User: How does a small protein grip a surface where an exposed strand and a few greasy side chains lie among many charged ones? The target is a pyridoxamine 5'-phosphate oxidase N-terminal domain-containing protein, and the design is a 65-residue minibinder.

Target sequence: MPELAEAEARRRFTAARVARLATVDEAGRPHQVPVVCVTVSAEGTGAADRIVTAVDHKPKTTARLKRLRNIAAHPAVCLLADAYDEDWDHLWWVRADGEASVLTPGAADPAVRQAHARAVGLLCAKYPQYRDDPPAGPVIAVTVRRWSGWQARAEPSGRRTPCTPVVPETHEE

Starting binder: GLEELEEVVRRIQEKLKERYGPGVVRADEPILVDSNGLTAVYYIPVIDEDGNVIEFYEVTIELKR

The predicted pose of the binder on its target:
Amino acid sequence: MPELAEAEARRRFTAARVARLATVDEAGRPHQVPVVCVTVSAEGTGAADRIVTAVDHKPKTTARLKRLRNIAAHPAVCLLADAYDEDWDHLWWVRADGEASVLTPGAADPAVRQAHARAVGLLCAKYPQYRDDPPAGPVIAVTVRRWSGWQARAEPSGRRTPCTPVVPETHEE
Amino acid sequence: GLEELEEVVRRIQEKLKERYGPGVVRADEPILVDSNGLTAVYYIPVIDEDGNVIEFYEVTIELKR
Repeated sequence: MPELAEAEARRRFTAARVARLATVDEAGRPHQVPVVCVTVSAEGTGAADRIVTAVDHKPKTTARLKRLRNIAAHPAVCLLADAYDEDWDHLWWVRADGEASVLTPGAADPAVRQAHARAVGLLCAKYPQYRDDPPAGPVIAVTVRRWSGWQARAEPSGRRTPCTPVVPETHEE
Repeated sequence: GLEELEEVVRRIQEKLKERYGPGVVRADEPILVDSNGLTAVYYIPVIDEDGNVIEFYEVTIELKR
């Protein structure tokens, strides 16, 4: 099954409206939640791409605190986006692997407060649902170290097993 | 300056055409998000045909006195 090129994996990830954020707790146990997120590319400098996602600002929950504790203990994270289709020749997934940090709105460092405000603005721009109730809590910022992905590969069915061949859905030119 | 920003936007448009194919997405109006008189930071939204924001580019421009 072919691996996607890094640029194609990035393209599909950035187009996704939802991803799954994976973090690891102090004991090495996995934790995963769905998130909405925005990718920011740095033009012309070779700087890493970044992904930002908001932590729910209402009310503090065990799940909210767990993500923040996990990142503080182990900043390595990944985010996955995928497509399921009943025609399995159309399946794919893409993953960003990187390191997370936490931007708090009340941080003492003004650069952190500014980065938080910018991230909230980006999230509100991509997700109109935030515009009436912007995220007020911390933002997780991920520095992307690697984009990877996979897609299923459709083969013409001329060498099929005894079952009826897959009808060529791609008979179009 | 402004000429530098216009050139960067043009380069981003070409990258987007290569990555997504012609006419799938475009770079939208740059948004100034920071300036200290020596440099300016812009976010450039990338939007699809329906006007949905897909991603951003961050660009830093030297202003030169």

Expert: It has to satisfy backbone hydrogen bonds, cover nonpolar surface and accommodate the surrounding charges all at once. Every structure and outcome here is computed rather than measured. Each round is compared with the parent sequence, meaning the best design up to that point.

User: The first round puts alanine in place of Tyr43 and leucine in place of Glu55. Binder Tyr43, on strand 2, rests against target Arg118 and Leu122, while Glu55, on strand 3, touches target Thr14. Is this version a better binder than the parent sequence?

Expert: No, they are predicted to be on par, so the parent stays. Ala43 only grazes target Leu122, and Leu55 still meets target Thr14. Elsewhere, binder Val33 and Glu58 gain packing, while Val8, Tyr20 and Ile54 each lose a contact. The substitutions could both be neutral, or they could offset each other.

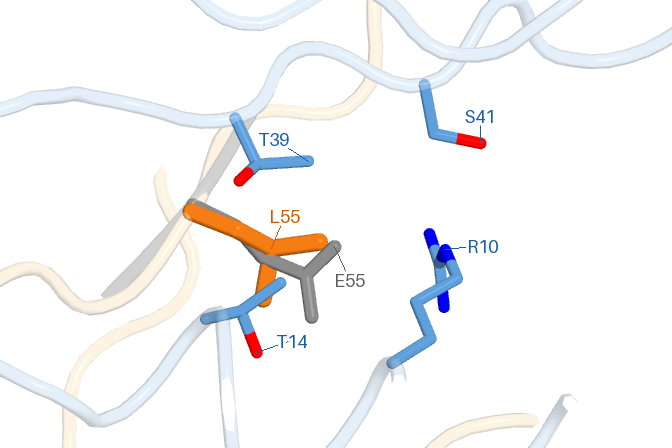
Leucine (orange) in place of Glu55 (gray), with target Arg10, Thr14, Thr39 and Ser41 in blue. Throughout, dashed lines are the polar contacts of just the one model drawn; a bond that most other predictions lack is treated as absent in the text.

User: Binder Arg19, on helix 1, lies near the similarly charged target Arg10. Loop residue Val53 touches target Ala125 and Lys126 and makes a backbone hydrogen bond to target Arg17. Can I order lysine in place of Arg19 with isoleucine in place of Val53 without losing binding?

Expert: No, predicted binding drops. The variant has no reliable placement on the target, and this pair alone cannot show which substitution is responsible.

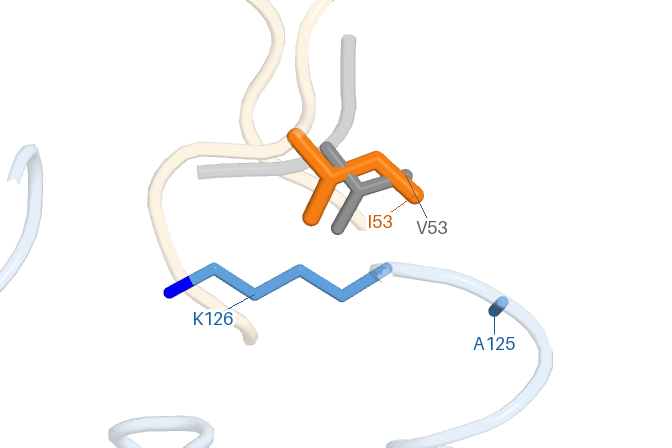
Isoleucine in place of Val53, beside target Ala125 and Lys126.

User: Binder Lys15, on helix 1, forms a salt bridge with target Glu43, and binder Tyr43 lies against target Arg118 and Leu122. Claim: arginine in place of Lys15 with methionine in place of Tyr43 beats the parent sequence. Agree or disagree?

Expert: Disagree; modelled binding is about equal, and neither is kept. Arg15 preserves the bridge, and Met43 touches the same two target residues plus Val40. Binder Val33 takes over from Asp34 in packing against target Arg118. Each new side chain plausibly does much the same job as the old one.

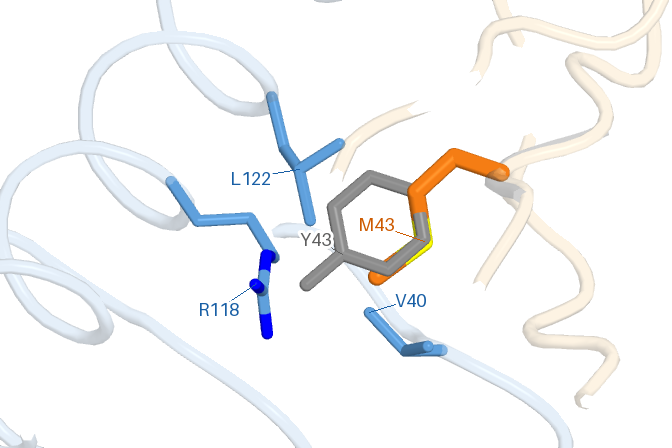
Methionine in place of Tyr43, with target Val40, Arg118 and Leu122.

User: Binder Ile12, on helix 1, leans on target Glu43. Does serine in place of Ile12 make a better binder?

Expert: No, it is predicted to be a poorer one, with no dependable bound structure. Serine is small, polar and less suited to helices, so it may remove packing that supports the interface or the binder's own fold.

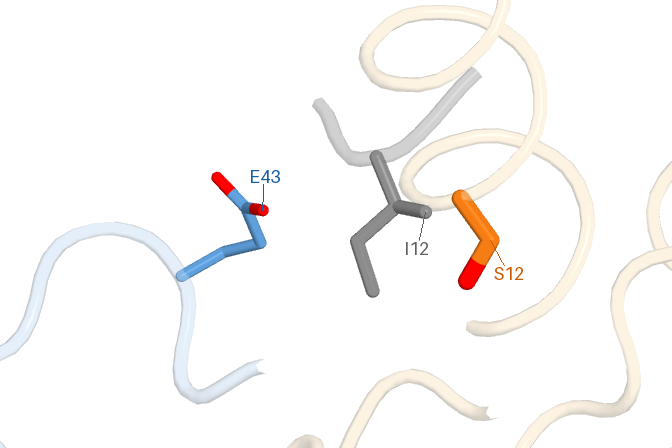
Serine in place of Ile12, near target Glu43.

User: Can I order methionine in place of Glu55, the strand 3 residue touching target Thr14, without worrying about binding?

Expert: Yes, predicted binding improves greatly, and this becomes the parent sequence. Met55 keeps target Thr14 and also reaches Thr39, although binder Val8 loses contact with target Glu43. A long, flexible, uncharged chain probably suits the threonines' methyl groups. Leucine did not reach Thr39, which suggests that length matters, but it came with another substitution, so the comparison is imperfect.

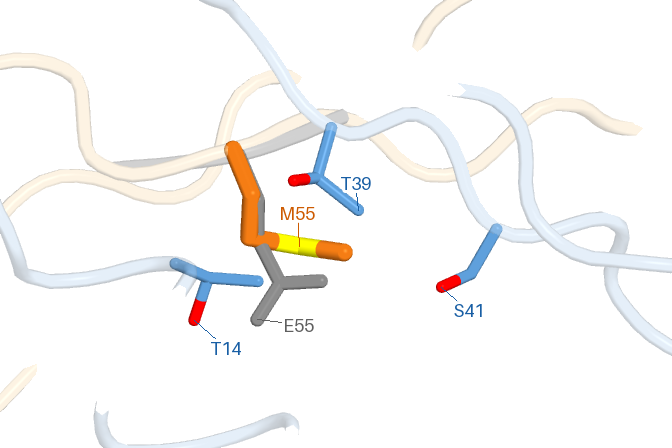
Methionine in place of Glu55, with target Thr14, Thr39 and Ser41.

User: Binder Phe56, on strand 3, nestles among target Val38, Leu122 and Ala125, and its backbone pairs with those of target Thr39 and Ser41. Claim: leucine in place of Phe56 binds better. Agree or disagree?

Expert: Disagree; it is predicted to bind far worse, and no trustworthy complex emerges. Leucine is also hydrophobic, so the patch probably needs the size and flat shape of the ring.

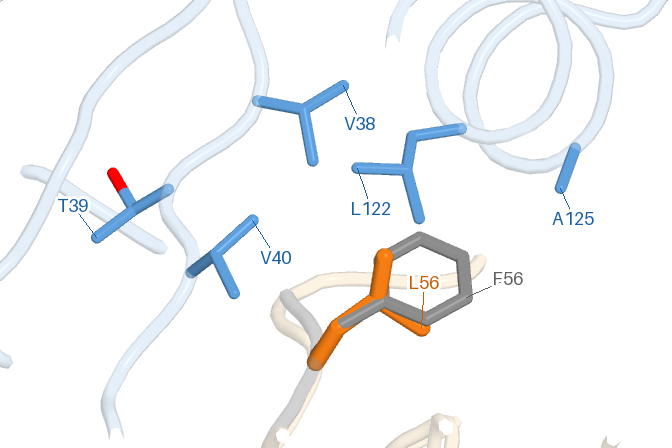
Leucine in place of Phe56, laid onto the parent's pose, with target Val38, Thr39, Val40, Leu122 and Ala125.

User: Binder Glu58, also on strand 3, forms a salt bridge with target Arg50 and pairs its backbone with target Ser41 and Glu43. Is the version with lysine in place of Glu58 the better binder?

Expert: No, its computed binding is far poorer, and its position on the target is uncertain. Reversing the charge likely turns attraction to target Arg50 into repulsion.

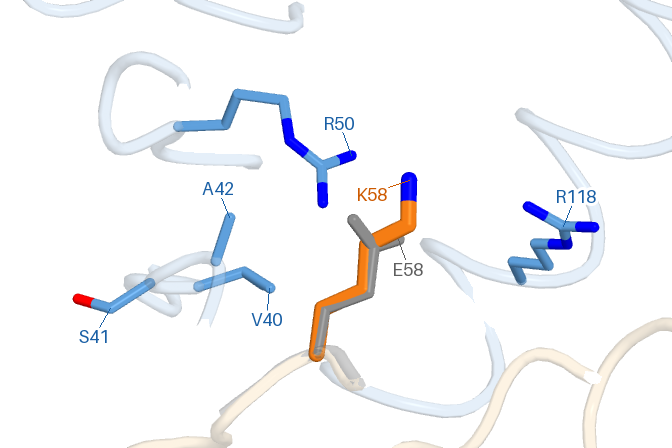
Lysine in place of Glu58, laid onto the parent's pose, with target Ser41, Ala42, Arg50 and Arg118.

User: Binder Tyr57, on the same strand, rests on target Ser41. Can I safely order histidine in place of Tyr57?

Expert: Yes, binding is expected to hold steady, though the parent keeps tyrosine. His57 instead touches target Glu43 and hydrogen-bonds to it, apparently an even trade.

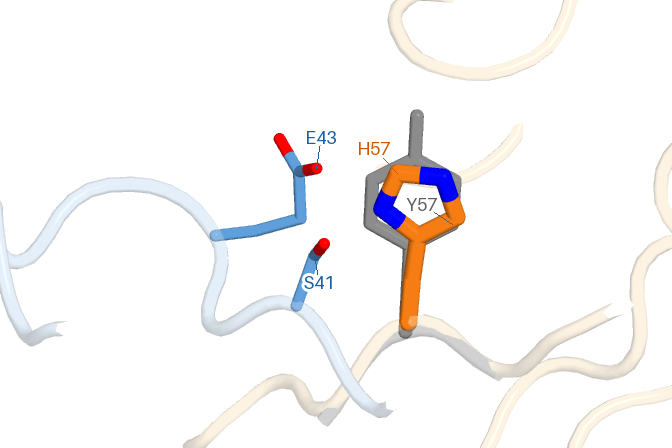
Histidine in place of Tyr57, with target Ser41 and Glu43.

User: Binder Asn52, in a loop, only brushes target Arg17. Claim: tyrosine in place of Asn52 improves on the parent sequence. Agree or disagree?

Expert: Disagree; the prediction is about equal, so asparagine stays. Tyr52 also makes only glancing contact with target Arg17, so the larger side chain seems to add little interface.

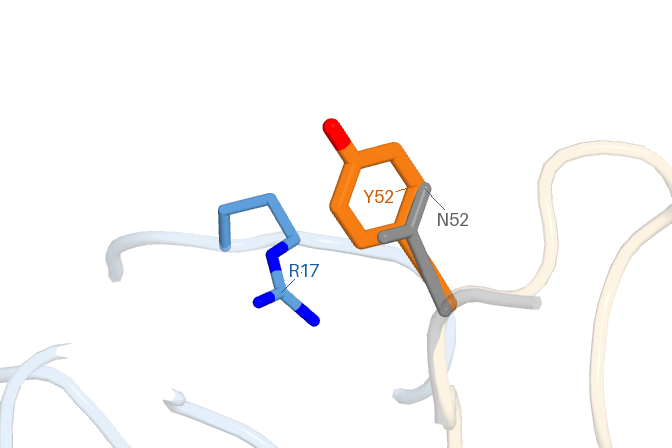
Tyrosine in place of Asn52, near target Arg17.

User: Binder Val59, on strand 3, sits against target Glu43. Does arginine in place of Val59 give a better binder?

Expert: No, the two are modelled as on par, and valine stays. Arg59 hydrogen-bonds to the backbone of target Glu43 and touches target Thr45. The binder shifts, and its Arg19 gains a salt bridge to target Glu43. However, binder Ile12 and the Glu58 backbone let go of that residue, and binder Ile54 leaves target Ala15. The gains and losses may cancel.

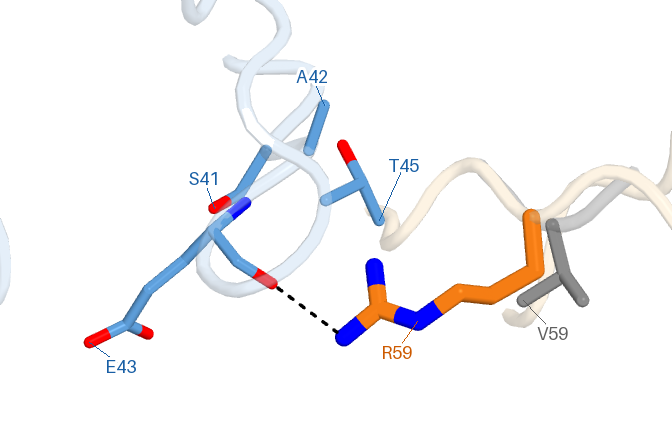
Arginine in place of Val59, with target Ser41, Ala42, Glu43 and Thr45.

User: Can I order methionine in place of Glu58, the salt-bridge partner of target Arg50, without losing binding?

Expert: No, binding is predicted to drop. Met58 retains the backbone pairing and touches target Ala42, and binder Val33 gains a backbone hydrogen bond to target Arg118, but the salt bridge is gone. Together with the lysine result, this suggests that the negative charge matters: removing it hurts, and reversing it hurts more.

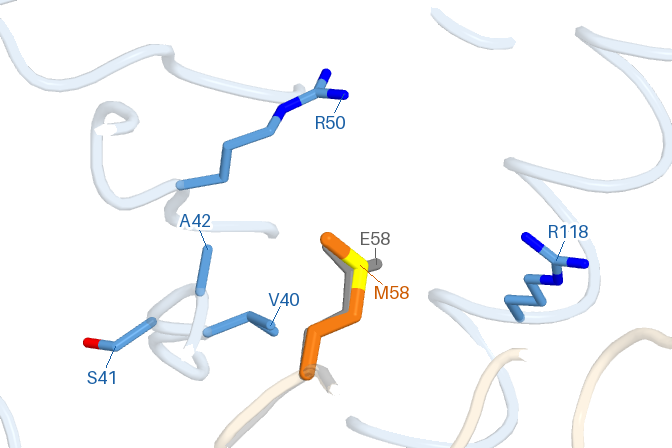
Methionine in place of Glu58, with target Ser41, Ala42, Arg50 and Arg118.

User: Claim: proline in place of Phe56, which covers the target's hydrophobic patch and pairs with its strand, gives a better binder. Agree or disagree?

Expert: Disagree; computed binding is far worse, with no convincing docked arrangement. Proline lacks both the aromatic ring and the backbone amide hydrogen, so it probably disrupts packing and strand pairing together.

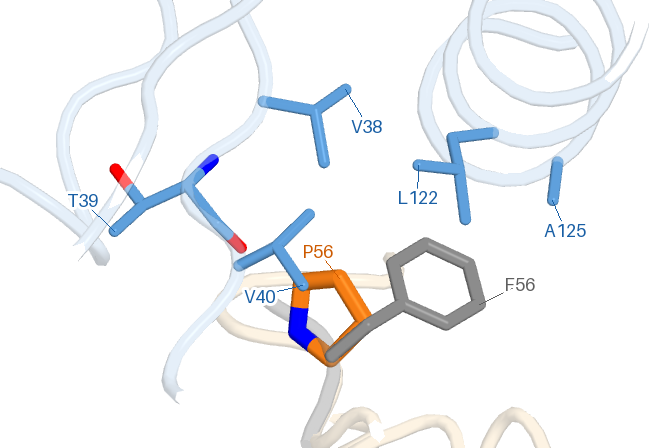
Proline in place of Phe56, laid onto the parent's pose, with target Val38, Thr39, Val40, Leu122 and Ala125.

User: In the current parent, Ile54 on strand 3 touches target Ala15 and makes a backbone hydrogen bond to target Lys126. Is the version with leucine in place of Ile54 a better binder?

Expert: Yes, it is predicted to be better, and it becomes the parent sequence, with Met55 retained. Leu54 keeps the hydrogen bond but loses the packing against target Ala15, so the contacts do not explain the gain.

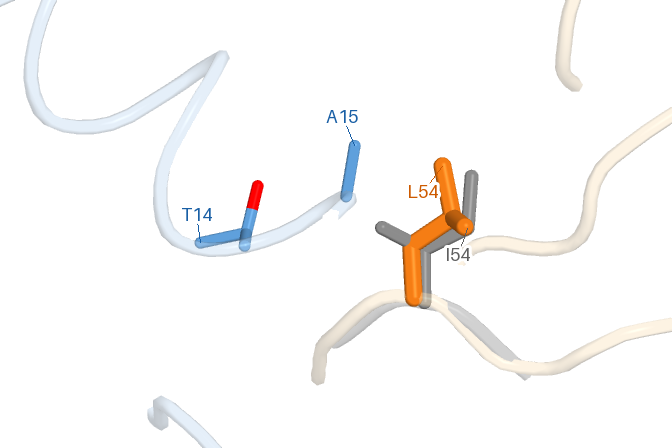
Leucine in place of Ile54, with target Thr14 and Ala15.

User: Binder Arg19 still lies close to target Arg10. Can I order lysine in place of Arg19 by itself without losing binding?

Expert: No, modelled binding falls. Lys19 leaves a positive charge beside target Arg10, just as arginine does, so the contacts give no clear reason. This substitution may also have contributed to the drop when it was paired with isoleucine at binder position 53.

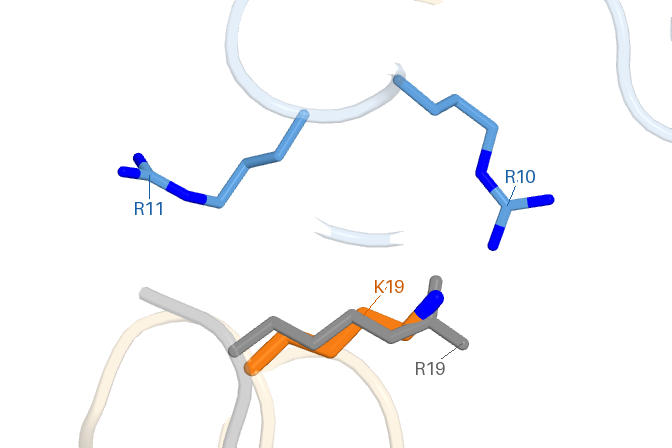
Lysine in place of Arg19, with target Arg10 and Arg11.

User: On helix 1, binder Arg19 faces target Arg10, and binder Tyr20 rests on target Arg11. Claim: glutamate in place of Arg19 with tryptophan in place of Tyr20 beats the parent sequence. Agree or disagree?

Expert: Agree, it is predicted to bind better, and both substitutions join the parent. Glu19 forms a salt bridge with target Arg10, while Trp20 spans target Arg11 and Ala15. Turning repulsion into attraction and covering more surface could each help, but neither is tested alone, so the credit belongs to the pair.

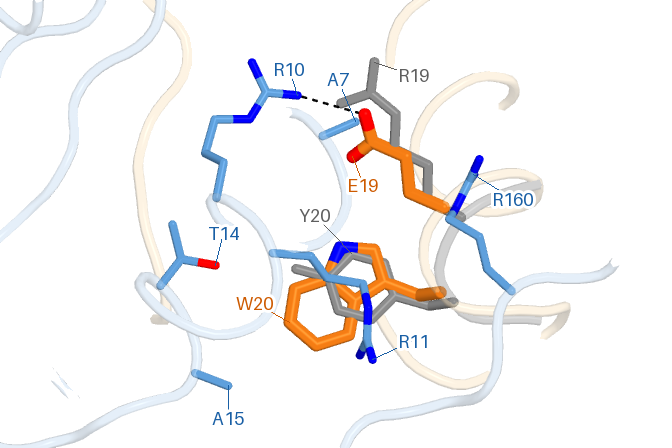
Glutamate in place of Arg19 and tryptophan in place of Tyr20, with target residues including Arg10, Arg11, Thr14 and Ala15.

User: Binder Glu4, on helix 1, and Arg65, at the chain's end, have no lasting contact with the target. Does glutamine in place of each make a better binder?

Expert: No, the prediction puts it on par, and the parent is unchanged. Neither glutamine engages the target steadily, which may be why. The salt bridge from binder Lys15 to target Glu43 disappears without evident cost.

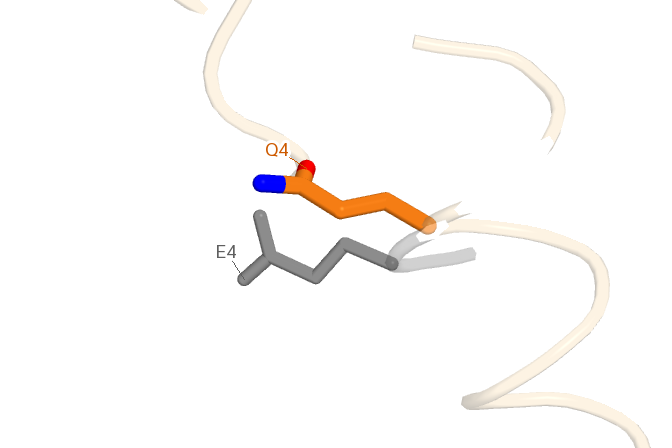
Glutamine in place of Glu4, with no target residue close enough to draw.

User: Binder Glu29, in a loop, makes no consistent target contact. Can I order lysine in place of Glu29 without worry?

Expert: Yes, binding is expected to hold, though the substitution is not carried forward. Lys29 finds no steady partner either, so this charge reversal is probably too far from the target to matter.

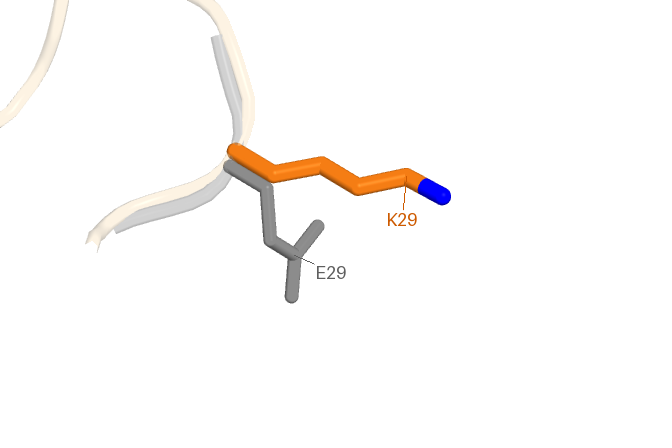
Lysine in place of Glu29, with no target residue near enough to show.

User: Which design comes out best overall?

Expert: It is the one with glutamate in place of Arg19, tryptophan in place of Tyr20, leucine in place of Ile54 and methionine in place of Glu55. It is predicted to bind far better than the starting design, and its interface is modelled with confidence.

Final binder: GLEELEEVVRRIQEKLKEEWGPGVVRADEPILVDSNGLTAVYYIPVIDEDGNVLMFYEVTIELKR

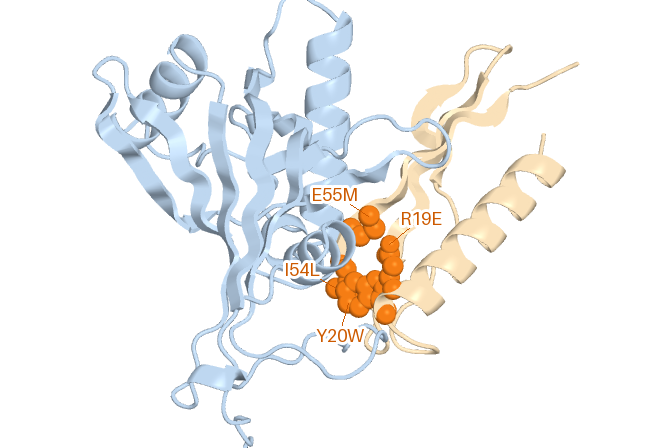
The whole final complex, with the target pale blue, the binder pale orange and the side chains that differ from the start as orange spheres.

User: What does this target want from a binder?

Expert: The predictions favor a binder strand that pairs with the backbone of target Thr39, Ser41 and Glu43. On that strand, they favor the aromatic Phe56 against target Val38, Leu122 and Ala125, the acidic Glu58 opposite target Arg50, and the long, nonpolar Met55 across target Thr14 and Thr39. Leucine is preferred to isoleucine at binder position 54, for reasons that remain unclear.

On the binder's helix, they favor keeping the hydrophobic Ile12 and combining an acid at 19 with a broad ring at 20, facing target Arg10, Arg11 and Ala15. Binder positions 15, 43, 52, 57 and 59 appear to tolerate the substitutions tried, as do those away from the interface.

The changes predicted to weaken binding, and so to avoid, are leucine or proline at binder position 56, loss or reversal of the charge at 58, serine at 12 and lysine at 19.